A serine on an exposed strand of TonB sits in the middle of this site, offering both its backbone and its side chain as hydrogen-bond partners. TonB is an energy transducer from Pseudomonadota, and the sequence here may cover just one domain. The binder is a nanobody (VHH). Every structure and outcome below comes from a prediction model, so treat the effects on binding as informed estimates that nobody has measured.

Target: DASQAAVASNAAPQANTLSSRTAAPFNSDASRHNSAKVTWESLVKGHLNRYKKYPTDARRRARTGQAIVTFTVNASGRVQGNQLHTSSGTISLDREALAVLERAQPLPKPPAEILSDGRYSVTMPINFDLNELRQP

Starting nanobody: QVQLQESGGGLVQPGGSLRLSCAASGSFEDINSAGWYRQDPGKGRELVALIFSLDSTNYAGSVKGRFTISRDNAKNTVYLEMSSLKPEDTAVYYCNAIISLRSGYSENFWGQGTQVTVSS

Predicted structure:
């Protein structure tokens, strides 16, 4: 949804963090490319949250944390490689962070402008927090 | 071949500041994400700070408000600004980066480490 091209000479757009993404003027090609990455990443995070399962042992022991994963996605949203970048400190949470990538395929399709040779790699946190333990 | 080189470590008094730099060199498309880890002798590496796509950041609780991670994509360099340093910040600091290759795949790279010593 980058409707305009403009030089963002006054820095990163004043991060209109509240009213935000739609108000920024078009920056540079690099900035448009970066905005596409952020938008796609947000879609993926939401998508993965719908498929994520809290492991039974972690739920019982109230284990929470953040596993950081790196994965590669092709133009169709298929995962072509994944690995754990940083452990959450709990093995079952780490396993689920990787498993959800497989289970949730296809992921939202990456926009063509961010692909290299038909692929895009991303590093992303997968969170497991107390609010998930209290869901009905 | 991609390489990461840290610099900026050294000896500093408590309350002092240091800036660590990590320069990526070689043939690659982009730095996907990067971070700093630290290691005490005989222990595993512990996360200090991460910077993700488009400068989203994450910090260890012990360094929030004192350390700032940033990057300069034109120089392919990642920085850790460390302020209000404490003796417990003494460690070898390692740069880590996930580098996107021309194939569209990424690989994980580590630097060789730089010593930070905070002593009175």
């Amino acid at each position: 949804d980058a409707s305009q091209a403009a030089v963002a000479s006054n820095a990163a757009p004043q991060a209109n963090t509240l009213s935000s993404r739609t108000a920024a003027p078009f920056n540079s090609d690099a900035s448009r490319h970066n905005s596409a990455k952020v938008t796609w990443e947000s879609l993926v995070k939401g998508h993965l949250n719908r498929y994520k399962k809290y492991p039974t042992d972690a739920r019982r022991r109230a284990r929470t944390g953040q596993a950081i994963v790196t994965f590669t996605v092709n133009a169709s949203g298929r995962v072509q490689g994944n690995q754990l970048h940083t452990s959450s400190g709990t093995i079952s949470l780490d396993r689920e962070a990787l498993a959800v990538l497989e289970r949730a395929q296809p992921l939202p399709k990456p926009p063509a402008e961010i692909l290299s040779d038909g692929r895009y790699s991303v590093t992303m946190p997968i969170n497991f927090d107390l609010n998930e333990l209290r869901q009905p | 071949q991609v390489q990461l080189q840290e610099s900026g470590g050294g000896l500093v008094q408590p309350g002092g500041s240091l800036r660590l730099s990590c320069a990526a060199s070689g043939s690659f498309e982009d730095i996907n994400s990067a971070g700093w880890y630290r290691q005490d002798p005989g222990k595993g590496r512990e996360l200090v700070a991460l910077i993700f796509s488009l400068d989203s950041t994450n910090y260890a609780g012990s360094v929030k408000g004192r350390f700032t991670i940033s990057r300069d994509n034109a120089k392919n360099t990642v920085y850790l600004e460390m302020s209000s340093l404490k003796p417990e910040d003494t460690a070898v600091y390692y740069c880590n980066a996930i580098i996107s290759l021309r194939s569209g795949y990424s690989e994980n790279f580590w630097g060789q480490g730089t010593q930070v010593t905070v002593s009175s």

Numbering runs sequentially along each chain, with no antibody scheme applied. That serine is target S121, on a strand running from R119 to P125, with neighboring strands on one side and a helix on the other. At the start, the nanobody's CDR3 lies against target R119 and S121, CDR1 meets S121 to T123 and helix residue K37, and CDR2 reaches from I68 to V38. Each variant is made from the best design so far, the incumbent, and compared with it.

G104R, in CDR3, scores below the incumbent. The binder's glycine hydrogen-bonds to target S121 through its backbone, and the arginine version has no reliable pose. Glycine fits tight spaces and adopts backbone angles that other residues resist, so a long side chain may disrupt this turn.

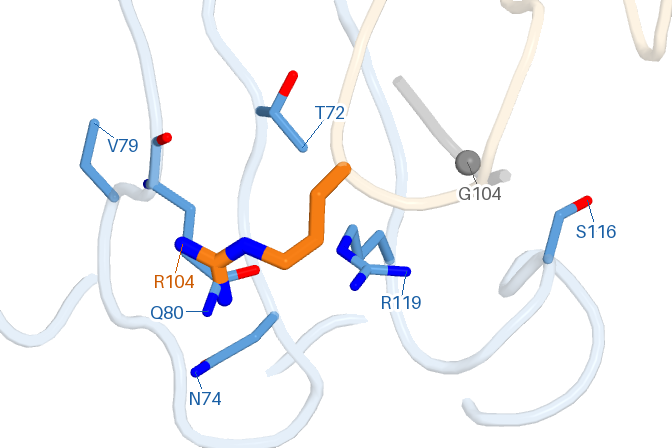
G104R laid onto the earlier pose near target T72, Q80, S116 and R119, with the old side chain gray, the new one orange and target residues blue. Dashes in these pictures mark polar contacts in a single prediction; the text follows the consensus of the predictions, so the two can differ.

F52G also scores below the starting design. This CDR2 phenylalanine rests on target I68, T123 and P125, a largely nonpolar patch that suits a flat ring. With glycine, the model cannot place the binder with confidence, presumably because that packing is gone and the loop is floppier.

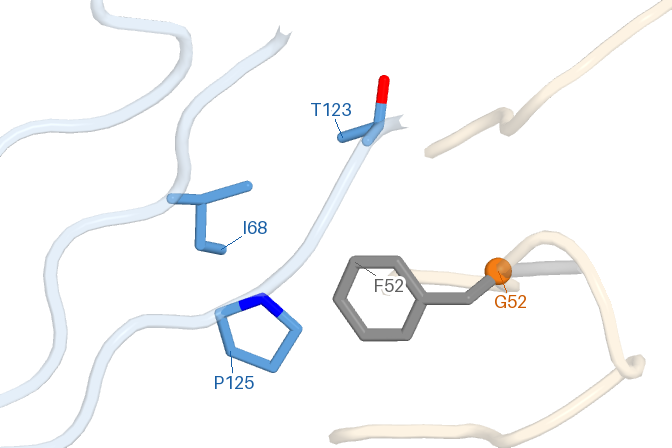
F52G overlaid on the earlier pose, with target I68, T123 and P125.

Y105I scores below the incumbent. The CDR3 tyrosine lies against target T72 and R119 and hydrogen-bonds to the arginine. Isoleucine is hydrophobic but has neither a broad aromatic face nor a hydroxyl, which may be why no dependable pose emerges.

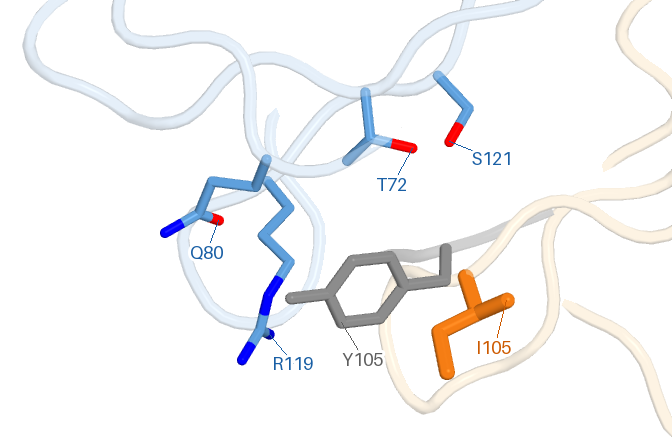
Y105I overlaid on the earlier pose, with target T72, Q80, R119 and S121.

With S103R, the design scores below the incumbent. The backbone of this CDR3 serine hydrogen-bonds to target R119, while the variant's placement is too uncertain to read contacts from. Arginine could in principle make the same backbone bond, so the serine side chain may matter for the shape of the loop.

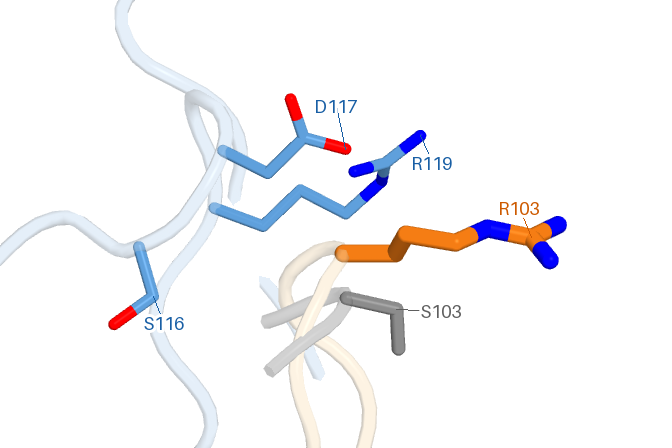
S103R overlaid on the earlier pose, with target S116, D117 and R119.

N32H, in CDR1, scores below the starting design. The binder's asparagine hydrogen-bonds to the backbone of target S121 and T123 and sits against V122. An amide, with its donor and acceptor close together, is well suited to a strand edge. Histidine is polar too, but its bulkier ring probably cannot match that geometry, and the model finds no convincing pose.

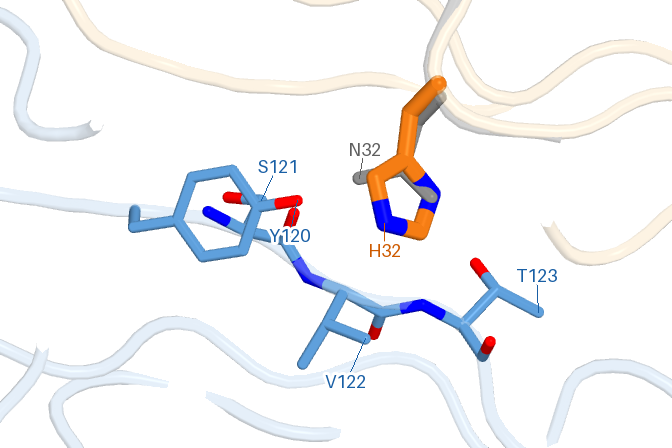
N32H overlaid on the earlier pose, with target Y120 through T123.

R102P scores about level with the incumbent and is not kept. Arginine and proline both only graze target S116 and D117. Since such different residues fare alike, this CDR3 side chain seems to contribute little.

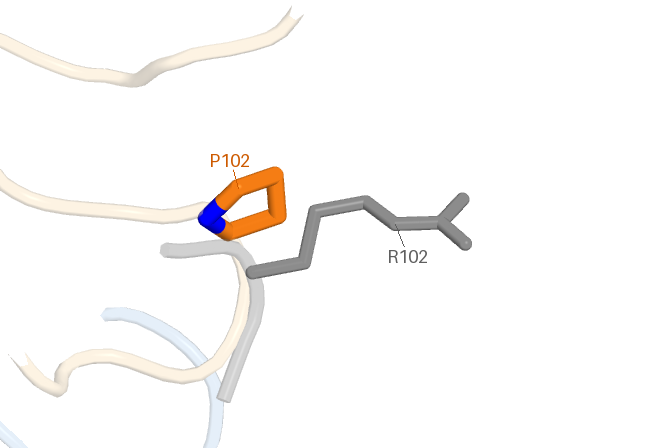
R102P, with no target residue close enough to draw.

S100N scores far above the starting design and becomes the incumbent. The CDR3 serine only brushed target S121, whereas asparagine hydrogen-bonds to its backbone. The extra reach likely lets the amide satisfy a polar group on the strand edge, much as binder N32 does.

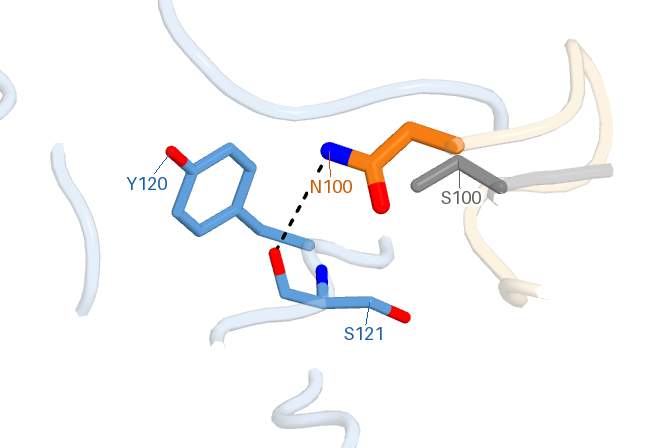
S100N beside target Y120 and S121.

S33A, added to S100N, scores far above the incumbent and is carried forward too. Both serine and alanine at this CDR1 position rest on target T123, so the visible differences lie elsewhere. Binder S53 gains a backbone-to-backbone hydrogen bond with target T123 and packs against M124, and binder N100 now also packs against target S121. Binder S106 gives up its backbone bond to S121. Perhaps removing a hydroxyl from a snug spot lets CDR2 settle closer to the strand.

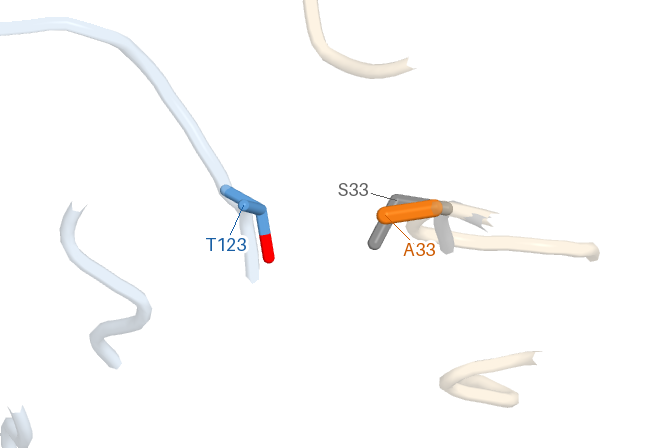
S33A beside target T123.

N58H scores below the new incumbent. The CDR2 asparagine hydrogen-bonds to target Q66, a natural pairing of two amides. Histidine hardly reaches Q66 and the binder shifts, suggesting that this bond helps position the edge of the interface.

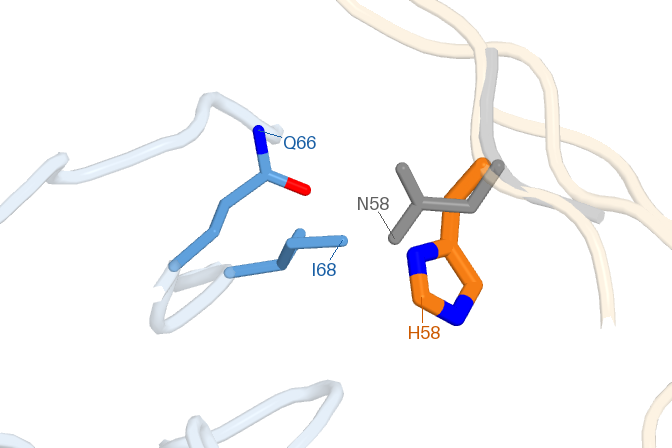
N58H beside target Q66 and I68.

S106A scores far below the incumbent. The CDR3 serine only skims target T70 and S121. Alanine restores the backbone bond to S121, and binder G104 gains a backbone-to-backbone bond there as well. However, G104 loses its bond to target S116, and binder S53 loses its backbone bond to target T123 and its packing on M124. This looks like a poor trade, although the contacts do not show why losing the hydroxyl causes it.

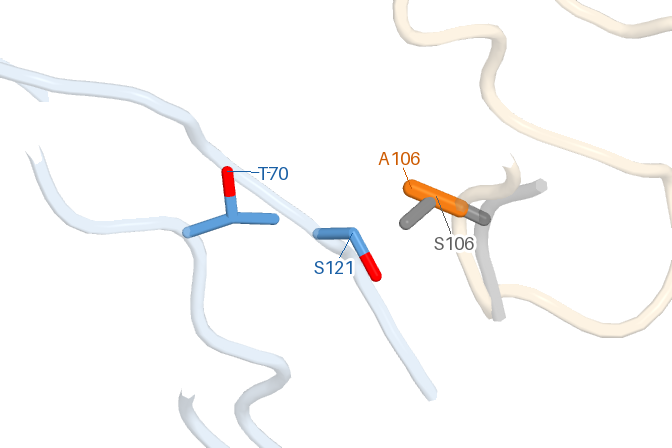
S106A beside target T70 and S121.

For L101R, the result is a score below the incumbent. Either residue at this CDR3 position makes only glancing contact with target S116, yet the pose moves. Binder Y37, N96 and G104 gain hydrogen bonds to target T86, H85 and S121, respectively, while binder E29 leaves target S116 and binder S53 lets go of target T123 and M124. The leucine may be supporting its own loop.

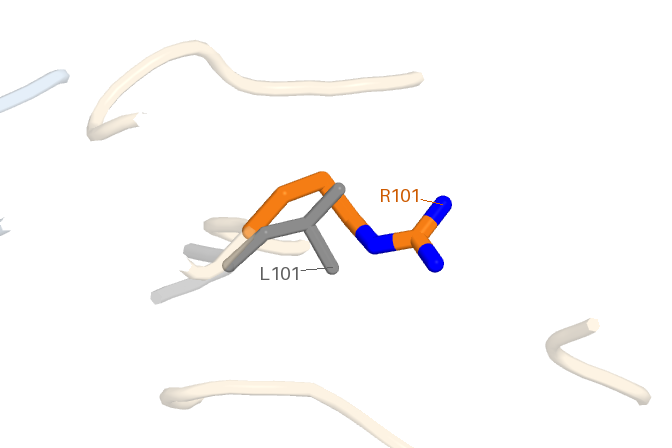
L101R, with no target residue near enough to be shown.

S53V scores below the incumbent. This CDR2 serine links two parts of the target, hydrogen-bonding to E41 on the helix while pairing with the T123 backbone and touching M124 on the strand. Valine instead packs on helix residues K37, V38 and E41 in a shifted pose. Binder G104 and S106 gain backbone bonds to target S121, but these apparently do not replace what a small polar residue provides here.

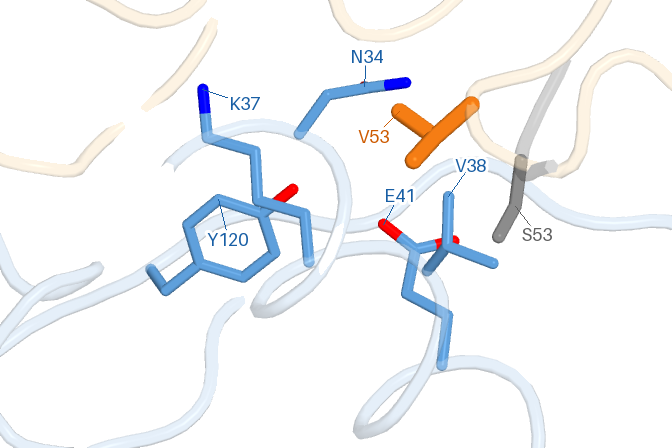
S53V with the old binder laid onto the new pose, near target N34, K37, V38, E41 and Y120.

D55G scores far below the incumbent. Neither residue at this CDR2 position keeps a stable contact with the target, so there is no direct explanation. Nearby, binder S53 loses its hold on target T123 and M124, while binder G104 gains a backbone bond with target S121. One possibility is that aspartate steadies the CDR2 turn and glycine loosens it.

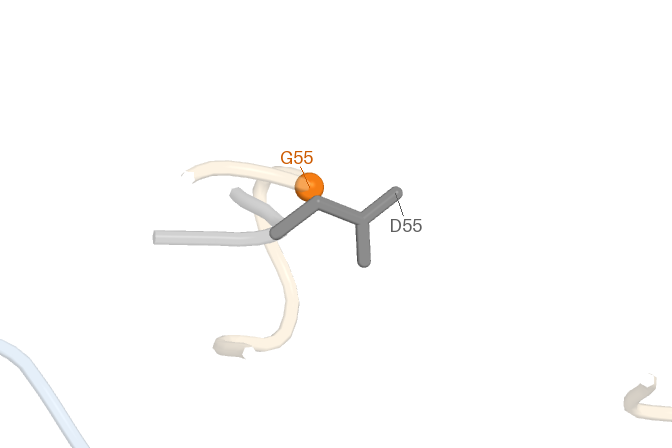
D55G, with no target residue within drawing range.

N32I scores far below the incumbent. Isoleucine packs against target S121 and V122 but cannot make the asparagine's side-chain hydrogen bonds to S121 and T123. Binder F52 also loses contact with target T123, and binder G104 with target S116, though G104 and S106 gain backbone bonds to target S121. Together with N32H, this suggests that the position needs the amide's particular shape and bonding pattern.

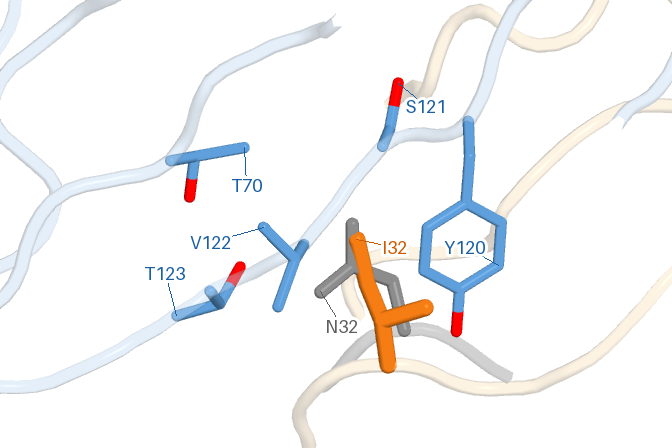
N32I beside target T70 and Y120 through T123.

With S53P, the design scores far below the incumbent. Proline merely rests against target E41, without the serine's hydrogen bond to it or the contacts with T123 and M124. Like valine it has no hydroxyl, and it also lacks a backbone NH and constrains the turn, which could explain the larger drop.

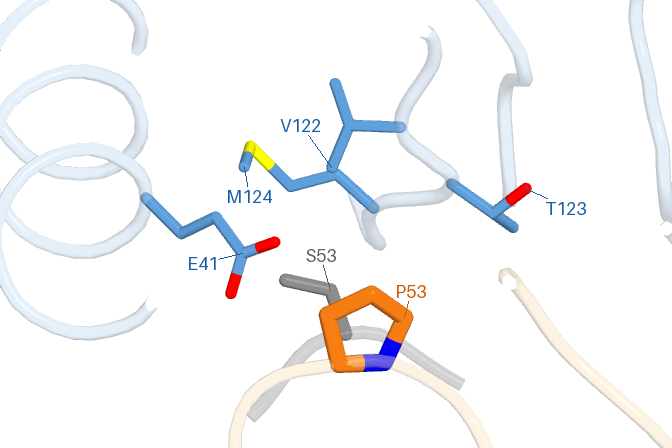
S53P beside target E41, V122, T123 and M124.

S103A scores far below the incumbent. The binder's backbone bond to target R119 gives way to one with S116, and alanine packs against target D117. As the pose shifts, binder E29 and Y37 gain hydrogen bonds to target S116 and T86, binder L50 moves from target H85 to I68, and binder S53 loses its backbone bond with target T123. Both a larger and a smaller residue do worse here, so the serine hydroxyl may help shape CDR3.

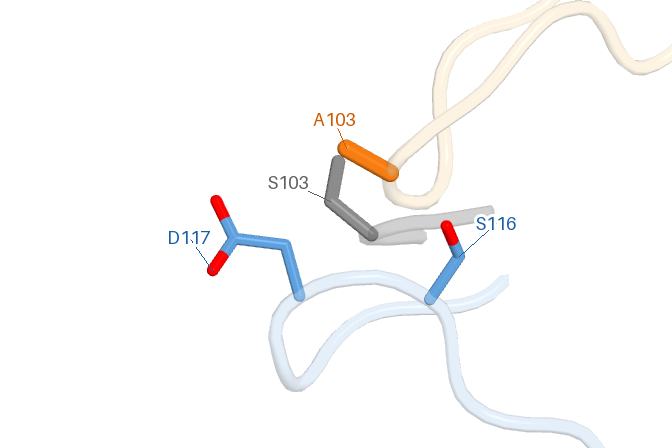
S103A beside target S116 and D117.

Y105S scores far below the incumbent. Here the binder's tyrosine packs on target T72 and R119, and the serine version yields no trustworthy pose. Neither a hydroxyl alone nor the aliphatic bulk of Y105I substitutes for it, which points to the aromatic ring.

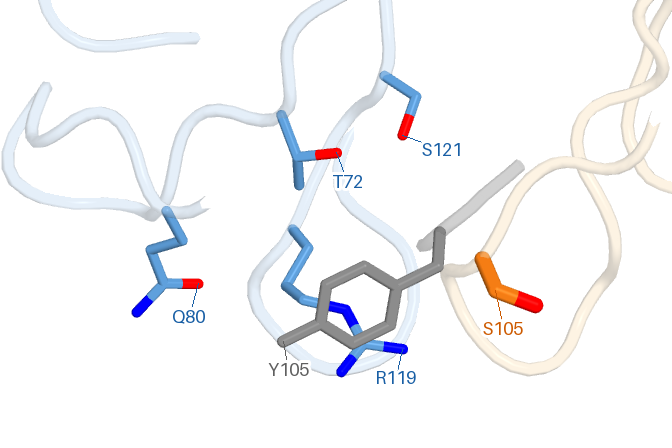
Y105S overlaid on the earlier pose, with target T72, Q80, R119 and S121.

L54E scores far below the incumbent. The CDR2 leucine lies against target V38 and E41 on the helix. Glutamate forms a salt bridge with target K45 but also brings its negative charge close to E41. The pose shifts, and binder S53 loses target T123 and M124. Repulsion and lost nonpolar packing probably outweigh the new ion pair.

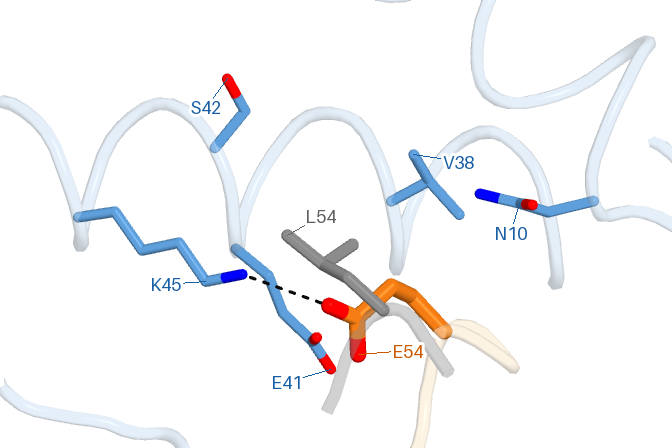
L54E near target V38, E41, S42 and K45.

The best design overall is S33A+S100N, which scores far above the start and has a confidently predicted interface.

Final nanobody: QVQLQESGGGLVQPGGSLRLSCAASGSFEDINAAGWYRQDPGKGRELVALIFSLDSTNYAGSVKGRFTISRDNAKNTVYLEMSSLKPEDTAVYYCNAIINLRSGYSENFWGQGTQVTVSS

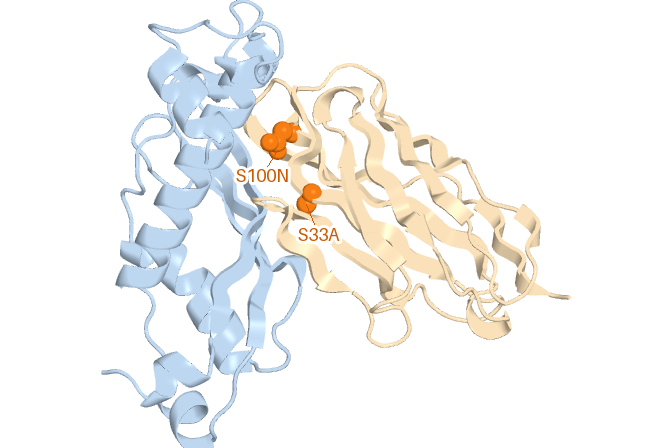
The final complex, with the target pale blue, the binder pale orange and the changed side chains at 33 and 100 as orange spheres.

The predictions favor a binder that satisfies the exposed edge of the target's S121 to T123 strand. That means asparagines at binder positions 32 and 100 to bond to its backbone, alanine at 33 against target T123, and serine at 53 to link the strand with target E41. Around this core they favor aromatic rings, with binder F52 on target I68, T123 and P125 and binder Y105 on target T72 and R119. Binder L54 supplies nonpolar contact with the helix, and binder N58 an amide for target Q66. The salt bridge from binder D30 to target K37 and the packing of binder L50 and I98 on target H85 are also present, but no variant tests them.

The predictions also favor keeping binder S103, G104 and S106 in CDR3, along with L101 and D55, which seem to matter despite little or no target contact. Only binder position 102 tolerates its change with no clear effect. Avoid bulk in the CDR3 turn, negative charge beside target E41, and nonpolar replacements for the residues that hydrogen-bond along the strand. Above all, check what a new contact costs elsewhere: several lower-scoring variants gain hydrogen bonds while losing the backbone pairing between binder S53 and target T123.